# Nanobody design against an AraC/XylS-type helix-turn-helix protein

The starting design was a 123-residue nanobody that sat against a helix of its target, an HTH AraC/XylS-type domain-containing protein from Bacilli. All structures and binding outcomes here were computational predictions, and none was tested at the bench.

Target sequence: MLNKMNEVMHYIENHLIDNLDLDKKVPQITGESLSQFKKIFLFISNITLLEYIRKRRLTLAAYDLRERRMKVIDVAIKYRYSSPDSFTKAFYNFHQVTPSMVYEQNIQIKSFAPIFFKQQ

Starting nanobody: QVQLQESGGGLVQAGGSLRLSCTASGRTKGLIAMGWFRQAPGKDREFVAAIIGREVITDNAGSVKGRFTISRDNAKNTVYLQMNSLKPEDTAVYYCAARPLSQTDPAPQTIYWGQGTQVTVSS

Numbering runs sequentially along each chain, without an antibody scheme. Residues belong to the nanobody unless marked as the target's.

Ala33 in CDR1, Phe37 in the framework, Ala50 and Ile52 in CDR2, and Ala97 in CDR3 gathered around target Phe43. Framework Phe47 lay against target Ile40. From CDR3, Arg99 hydrogen-bonded to the backbone of target Phe43 and Ile44, Ile111 touched target Ile44, and Pro106 reached target Phe112. Each design was compared with its parent, the best design up to that point.

## Around target Phe43 and Ile44

Ala33Thr/Pro106Leu ranked worse than the starting design. Ala33 had touched target Phe43 and Pro106 target Phe112, but the variant could not be placed with confidence. A branched threonine may have crowded the ring, or losing proline may have loosened CDR3.

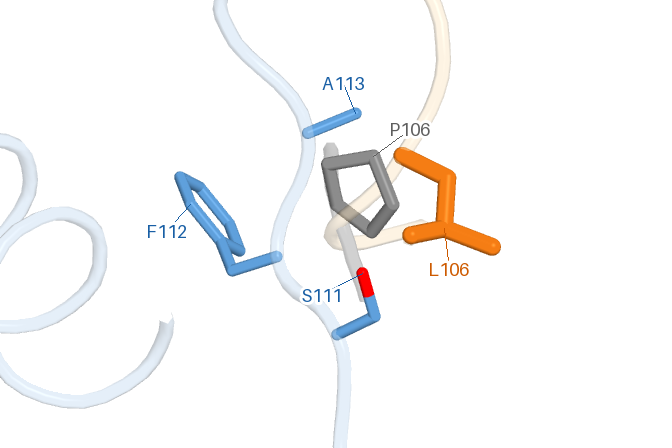
Pro106Leu near target Ser111, Phe112 and Ala113, with the old side chain in gray, the new one in orange and the target in blue. These views use one predicted model apiece and draw its polar contacts as dashes; a bond that most other predictions lack is treated as absent in the text.

Ala33Tyr/Arg99Tyr gave a predicted loss, with no reliable pose. It put large rings at two positions bordering target Phe43 and removed the arginine's hydrogen bonds. Crowding was a plausible cause, though neither change could be singled out.

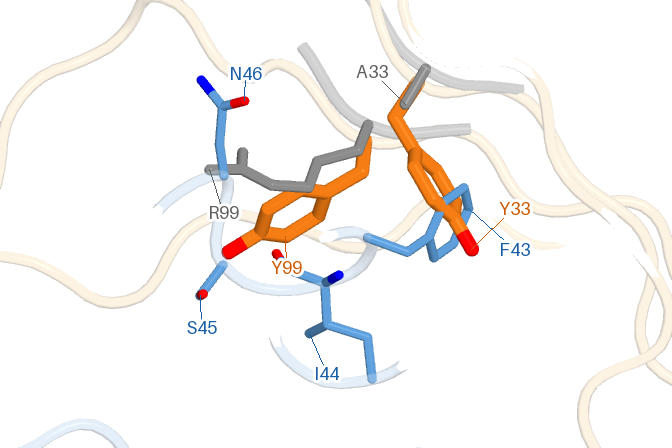
Arg99Tyr and Ala33Tyr, overlaid on the parent's pose, beside target Phe43, Ile44 and Asn46.

Ala107Tyr/Ile111Leu left the ranking about where it was. Tyr107 reached target Ile115 where alanine had made no lasting contact, and Leu111 touched target Phe43 as well as Ile44. The added hydrophobic contact brought no clear benefit, so the parent was kept.

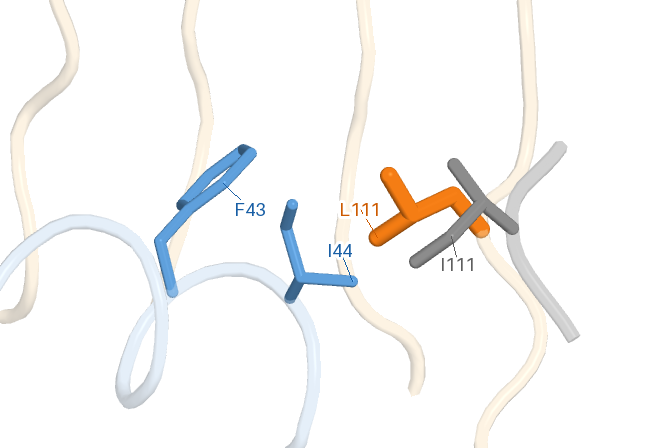
Ile111Leu beside target Phe43 and Ile44.

Arg99Trp/Tyr112Phe ranked worse. Tyr112 had only grazed target Gln120, whereas Arg99 had lain against target Ile44 and Asn46. The variant's pose was uncertain, but a rigid indole replacing a flexible chain seemed a likelier problem than the missing hydroxyl.

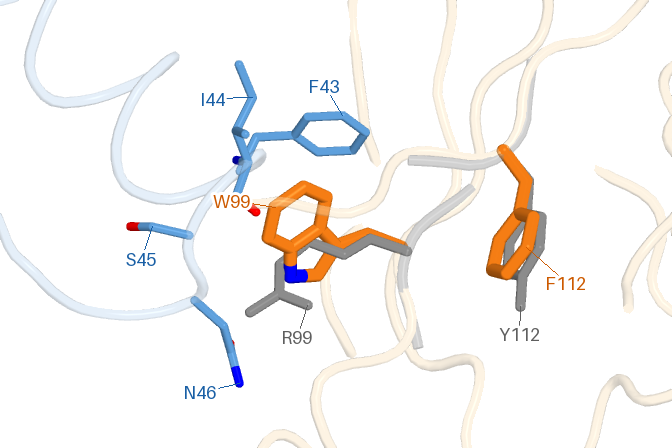
Arg99Trp and Tyr112Phe, overlaid on the parent's pose, with target Phe43 through Asn46.

## Between the target's helix and its C-terminal stretch

Gln109Phe/Ile111Val made no appreciable difference. Gln109 had brushed target Ile115 and Phe116, while the new ring settled against target Ile44, Ser45 and Ile115. The smaller Val111 still reached target Ile44.

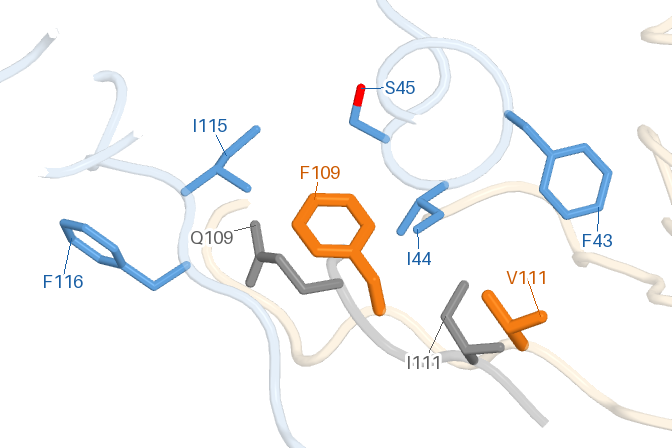
Gln109Phe and Ile111Val near target Ile44, Ser45 and Ile115.

Gln109Trp on its own also ranked level with the parent. The indole rested on target Ser45 and Ile115, making fuller contact than glutamine had. Position 109 evidently had room for a large ring without being rewarded for it, and the starting design remained the parent.

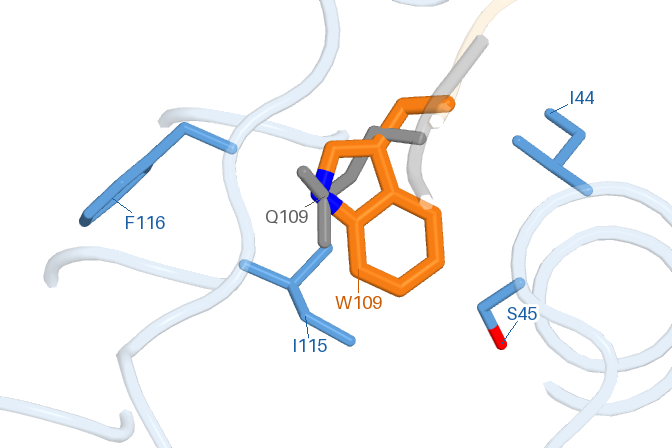
Gln109Trp near target Ser45, Ile115 and Phe116.

## The face toward target Phe43, and nearby loops

Gly35Asp/Arg99Gln produced a predicted loss and no trustworthy pose. Gly35 in CDR1 had been just within reach of target Phe43, so aspartate may have forced a charge into a hydrophobic space. The shorter Gln99 may also have been unable to replace the arginine's contacts.

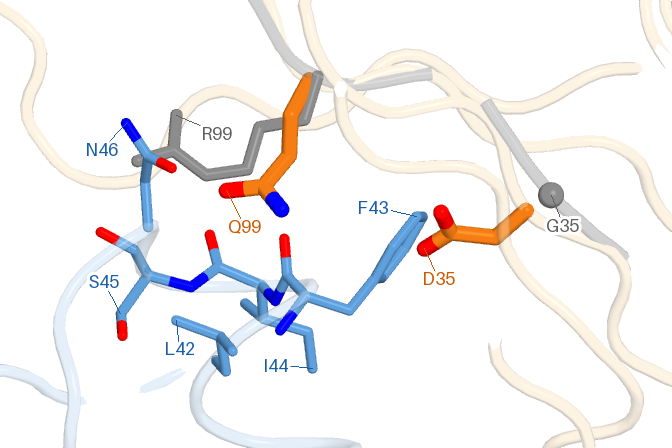
Arg99Gln and Gly35Asp, overlaid on the parent's pose, beside target Leu42 through Asn46.

Ala97Phe ranked worse as a single change. Alanine's methyl group had touched target Phe43, and with phenylalanine there the complex was no longer confidently modelled. The new ring probably competed for the space that the target's ring needed.

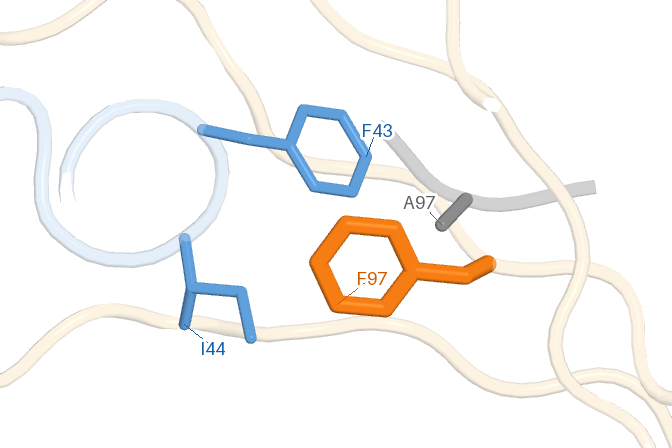
Ala97Phe beside target Phe43 and Ile44.

Gly30Ser/Arg99Ile brought a predicted gain and became the parent. Ile99 gave up the arginine's hydrogen bonds and its contact with target Asn46, and instead nestled against target Phe43 and Ile44. Ile32 in CDR1 picked up target Asn46. Position 30 made no steady contact before or after, which suggested that a compact hydrophobe at 99 was responsible, although this pair alone could not prove it.

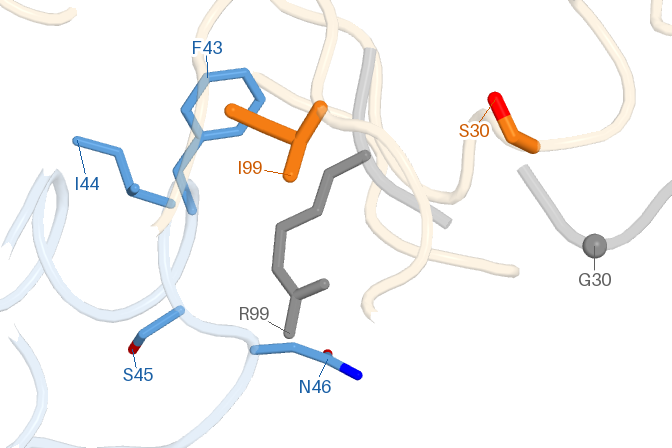
Arg99Ile and Gly30Ser, with target Phe43, Ile44 and Asn46.

With Arg54Asp/Asp105Ser, the ranking fell sharply and the pose became unreliable. Neither Arg54 in CDR2 nor Asp105 in CDR3 had held a steady contact with the target, so the contacts did not explain the loss.

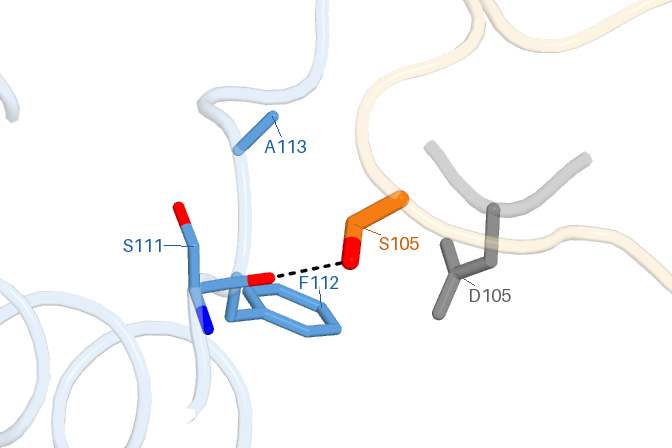
Asp105Ser near target Ser111, Phe112 and Ala113.

Gly35Arg/Asp59Pro also ranked far worse, with no dependable pose. It placed a long, charged side chain next to target Phe43 and removed the salt bridge from Asp59 in CDR2 to target Lys39. Proline could also have distorted the backbone, and any of these effects might have contributed.

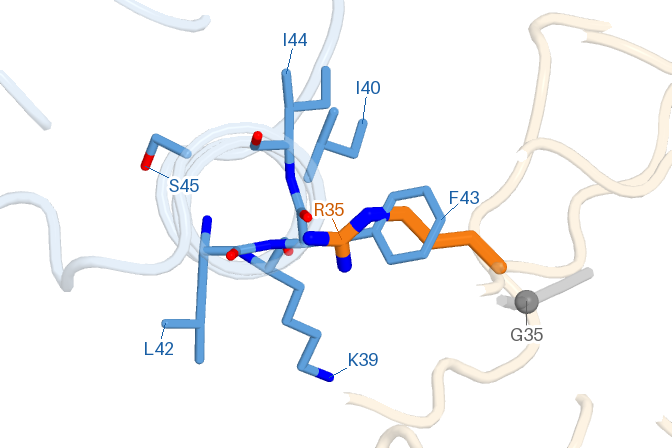
Gly35Arg, overlaid on the parent's pose, near target Lys39, Ile40 and Phe43.

## CDR3 along the target's strand and helix

Pro106Glu/Gln109Arg ranked better and was carried forward. In the parent, Pro106 had touched target Ala113, and Gln109 had already paired its backbone with target Phe116 and Lys118. Glu106 made no stable contact, while Arg109 kept that pairing, stayed against target Ile44 and Phe117, and added target Ile115.

Further along, Thr110 met target Gln120, and Ile111 formed backbone hydrogen bonds with target Lys118 and Gln120. CDR3 thus ran beside the target like a neighboring β-strand. The longer pairing probably explained the gain, but the credit could not be divided between the changes.

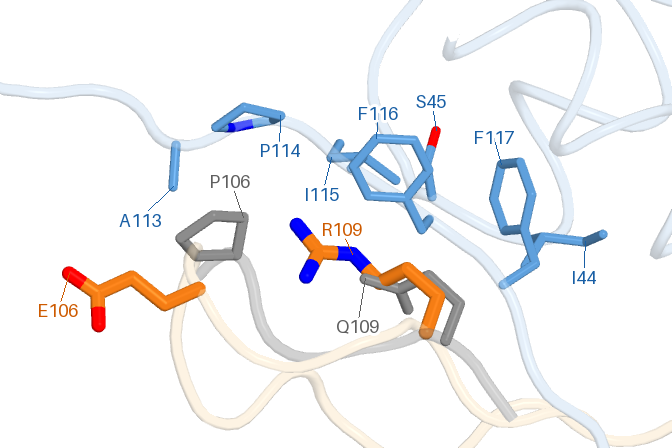
Gln109Arg and Pro106Glu, with target Ile44, Ser45 and Ala113 through Phe117.

Arg109Ile came out as a predicted loss. Isoleucine preserved the backbone pairing and the contacts with target Ile44, Ile115 and Phe117, and even added target Ser45. However, framework Trp113 lost its hydrogen bond to target Gln119. A short, branched side chain may have shifted the strand slightly, since the local contacts gave no obvious reason for the drop.

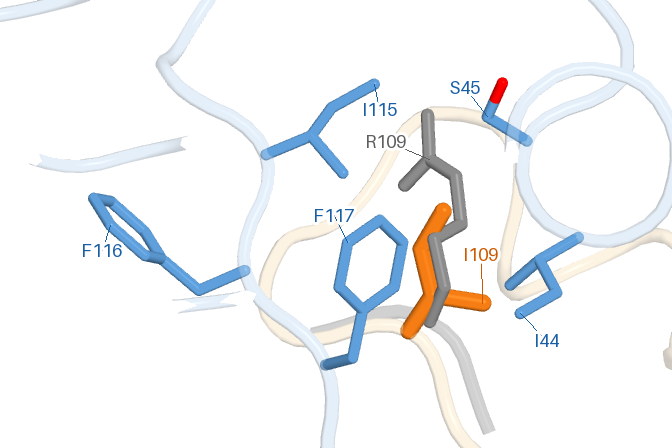
Arg109Ile near target Ile44, Ser45, Ile115 and Phe117.

Asp59Trp/Ile111Asn caused a large predicted loss, and no convincing pose emerged. It removed the salt bridge to target Lys39 and put a polar amide where Ile111 had lain against target Leu2 and Ile44. Asparagine is also a poorer strand former, so the backbone pairing may have suffered too.

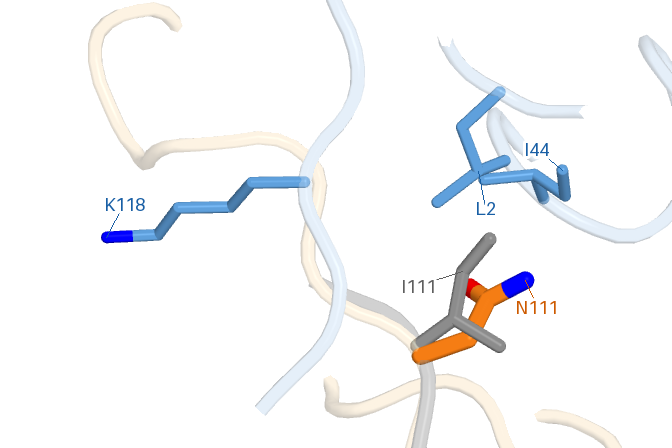
Ile111Asn, overlaid on the parent's pose, near target Leu2, Ile44 and Lys118.

Ile99Arg/Pro108Leu ranked worse. Arg99 recovered its hydrogen bonds to the target backbone and its contact with target Asn46, but no longer lay against the target's Phe43. Leu108 spread over target Phe116, Phe117 and Lys118, where proline had touched only the lysine. Ala107 also gained a backbone hydrogen bond to target Phe116, and Ile111 reached target Phe43. Despite these additions, the parent stayed ahead.

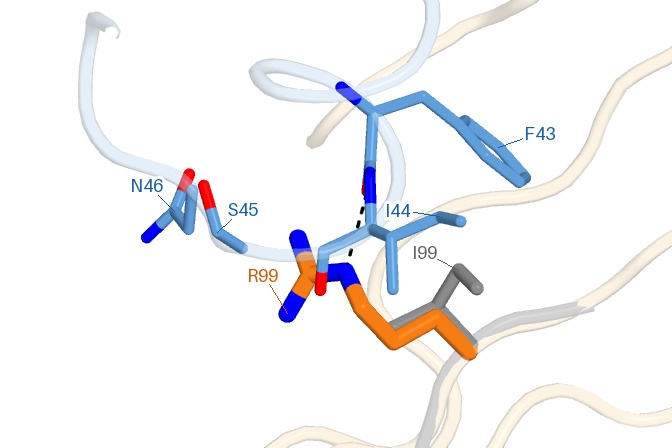
Ile99Arg beside target Phe43, Ile44 and Asn46.

Ala107Gly was effectively neutral and was not kept. Alanine had made no consistent contact, and glycine only skimmed target Ala113 through Phe116. The methyl group apparently contributed little.

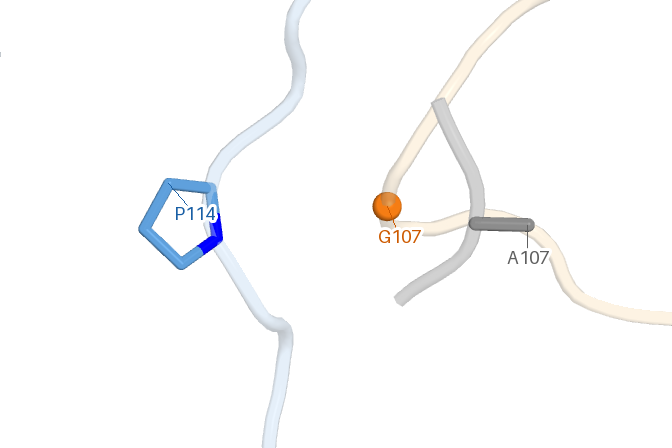
Ala107Gly near target Pro114.

Pro108Leu alone delivered a predicted gain and became the parent. Leucine again extended the contact from target Lys118 to Phe116 and Phe117, and Ala107 again paired with the backbone of target Phe116. Arg109 added a hydrogen bond to the backbone of target Ser45, and Thr110 met target Lys118. Leucine probably helped both by covering aromatic surface and by freeing the backbone from proline's ring.

This design differed from the Ile99Arg/Pro108Leu design only at position 99. That traced the earlier loss to arginine, and showed that isoleucine was favored there even without hydrogen bonds.

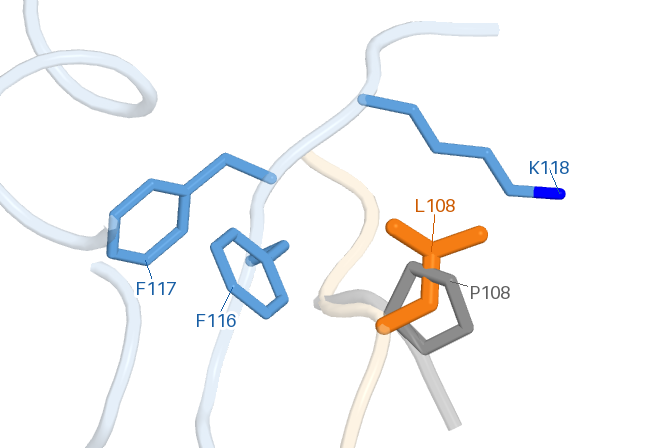
Pro108Leu against target Phe116, Phe117 and Lys118.

Ile99Tyr ranked far worse. Isoleucine had fitted against target Phe43 and Ile44, whereas the tyrosine variant had no credible pose. In line with the earlier tyrosine and tryptophan designs, the site seemed too tight for an aromatic ring.

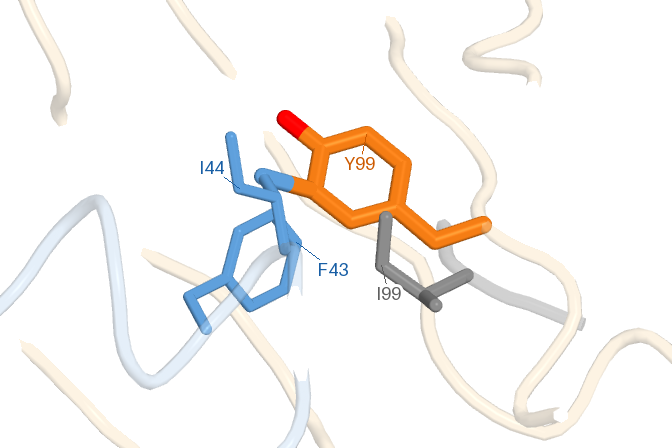
Ile99Tyr beside target Phe43 and Ile44.

## The complex as a whole

The best design carried Gly30Ser/Arg99Ile/Pro106Glu/Pro108Leu/Gln109Arg. It ranked far better than the start, although its predicted interface was only moderately confident.

Final nanobody: QVQLQESGGGLVQAGGSLRLSCTASGRTKSLIAMGWFRQAPGKDREFVAAIIGREVITDNAGSVKGRFTISRDNAKNTVYLQMNSLKPEDTAVYYCAAIPLSQTDEALRTIYWGQGTQVTVSS

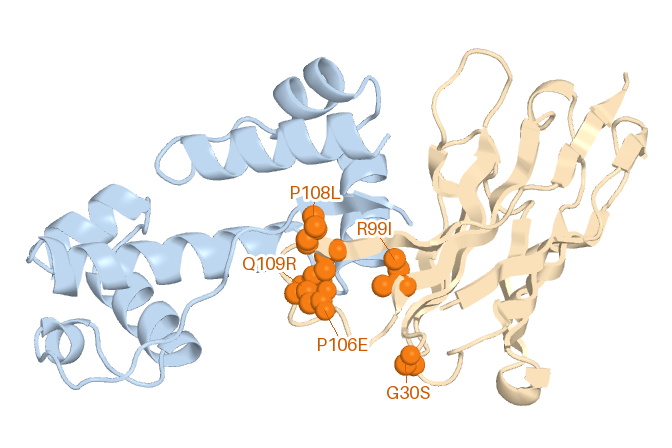
The final complex, with the target in pale blue, the nanobody in pale orange and the side chains that differ from the start as orange spheres.

## What this target wants from a binder

The predictions favored a close-fitting hydrophobic pocket for target Phe43, lined by Ala33, Phe37, Ala50, Ile52, Ala97 and Ile99. Position 97 did better with alanine than phenylalanine, and position 99 with isoleucine than arginine or tyrosine. Designs that enlarged Ala33 or put a charge at Gly35 also lost ground, though always alongside another change.

They also favored a CDR3 whose backbone paired with target Phe116, Lys118 and Gln120 through residues 107, 109 and 111. Leucine suited position 108, over the target's phenylalanines, and arginine outranked isoleucine at 109. Position 111 appeared to need an aliphatic side chain against target Ile44, with leucine and valine tolerated in early paired changes. At the edge, Asp59 opposite target Lys39 looked worth keeping, although its role was never isolated.

The main things to avoid were bulk or charge in the pocket around target Phe43, and proline at 108 in the pairing strand. Aromatic rings at 107 or 109 added contact without a predicted gain.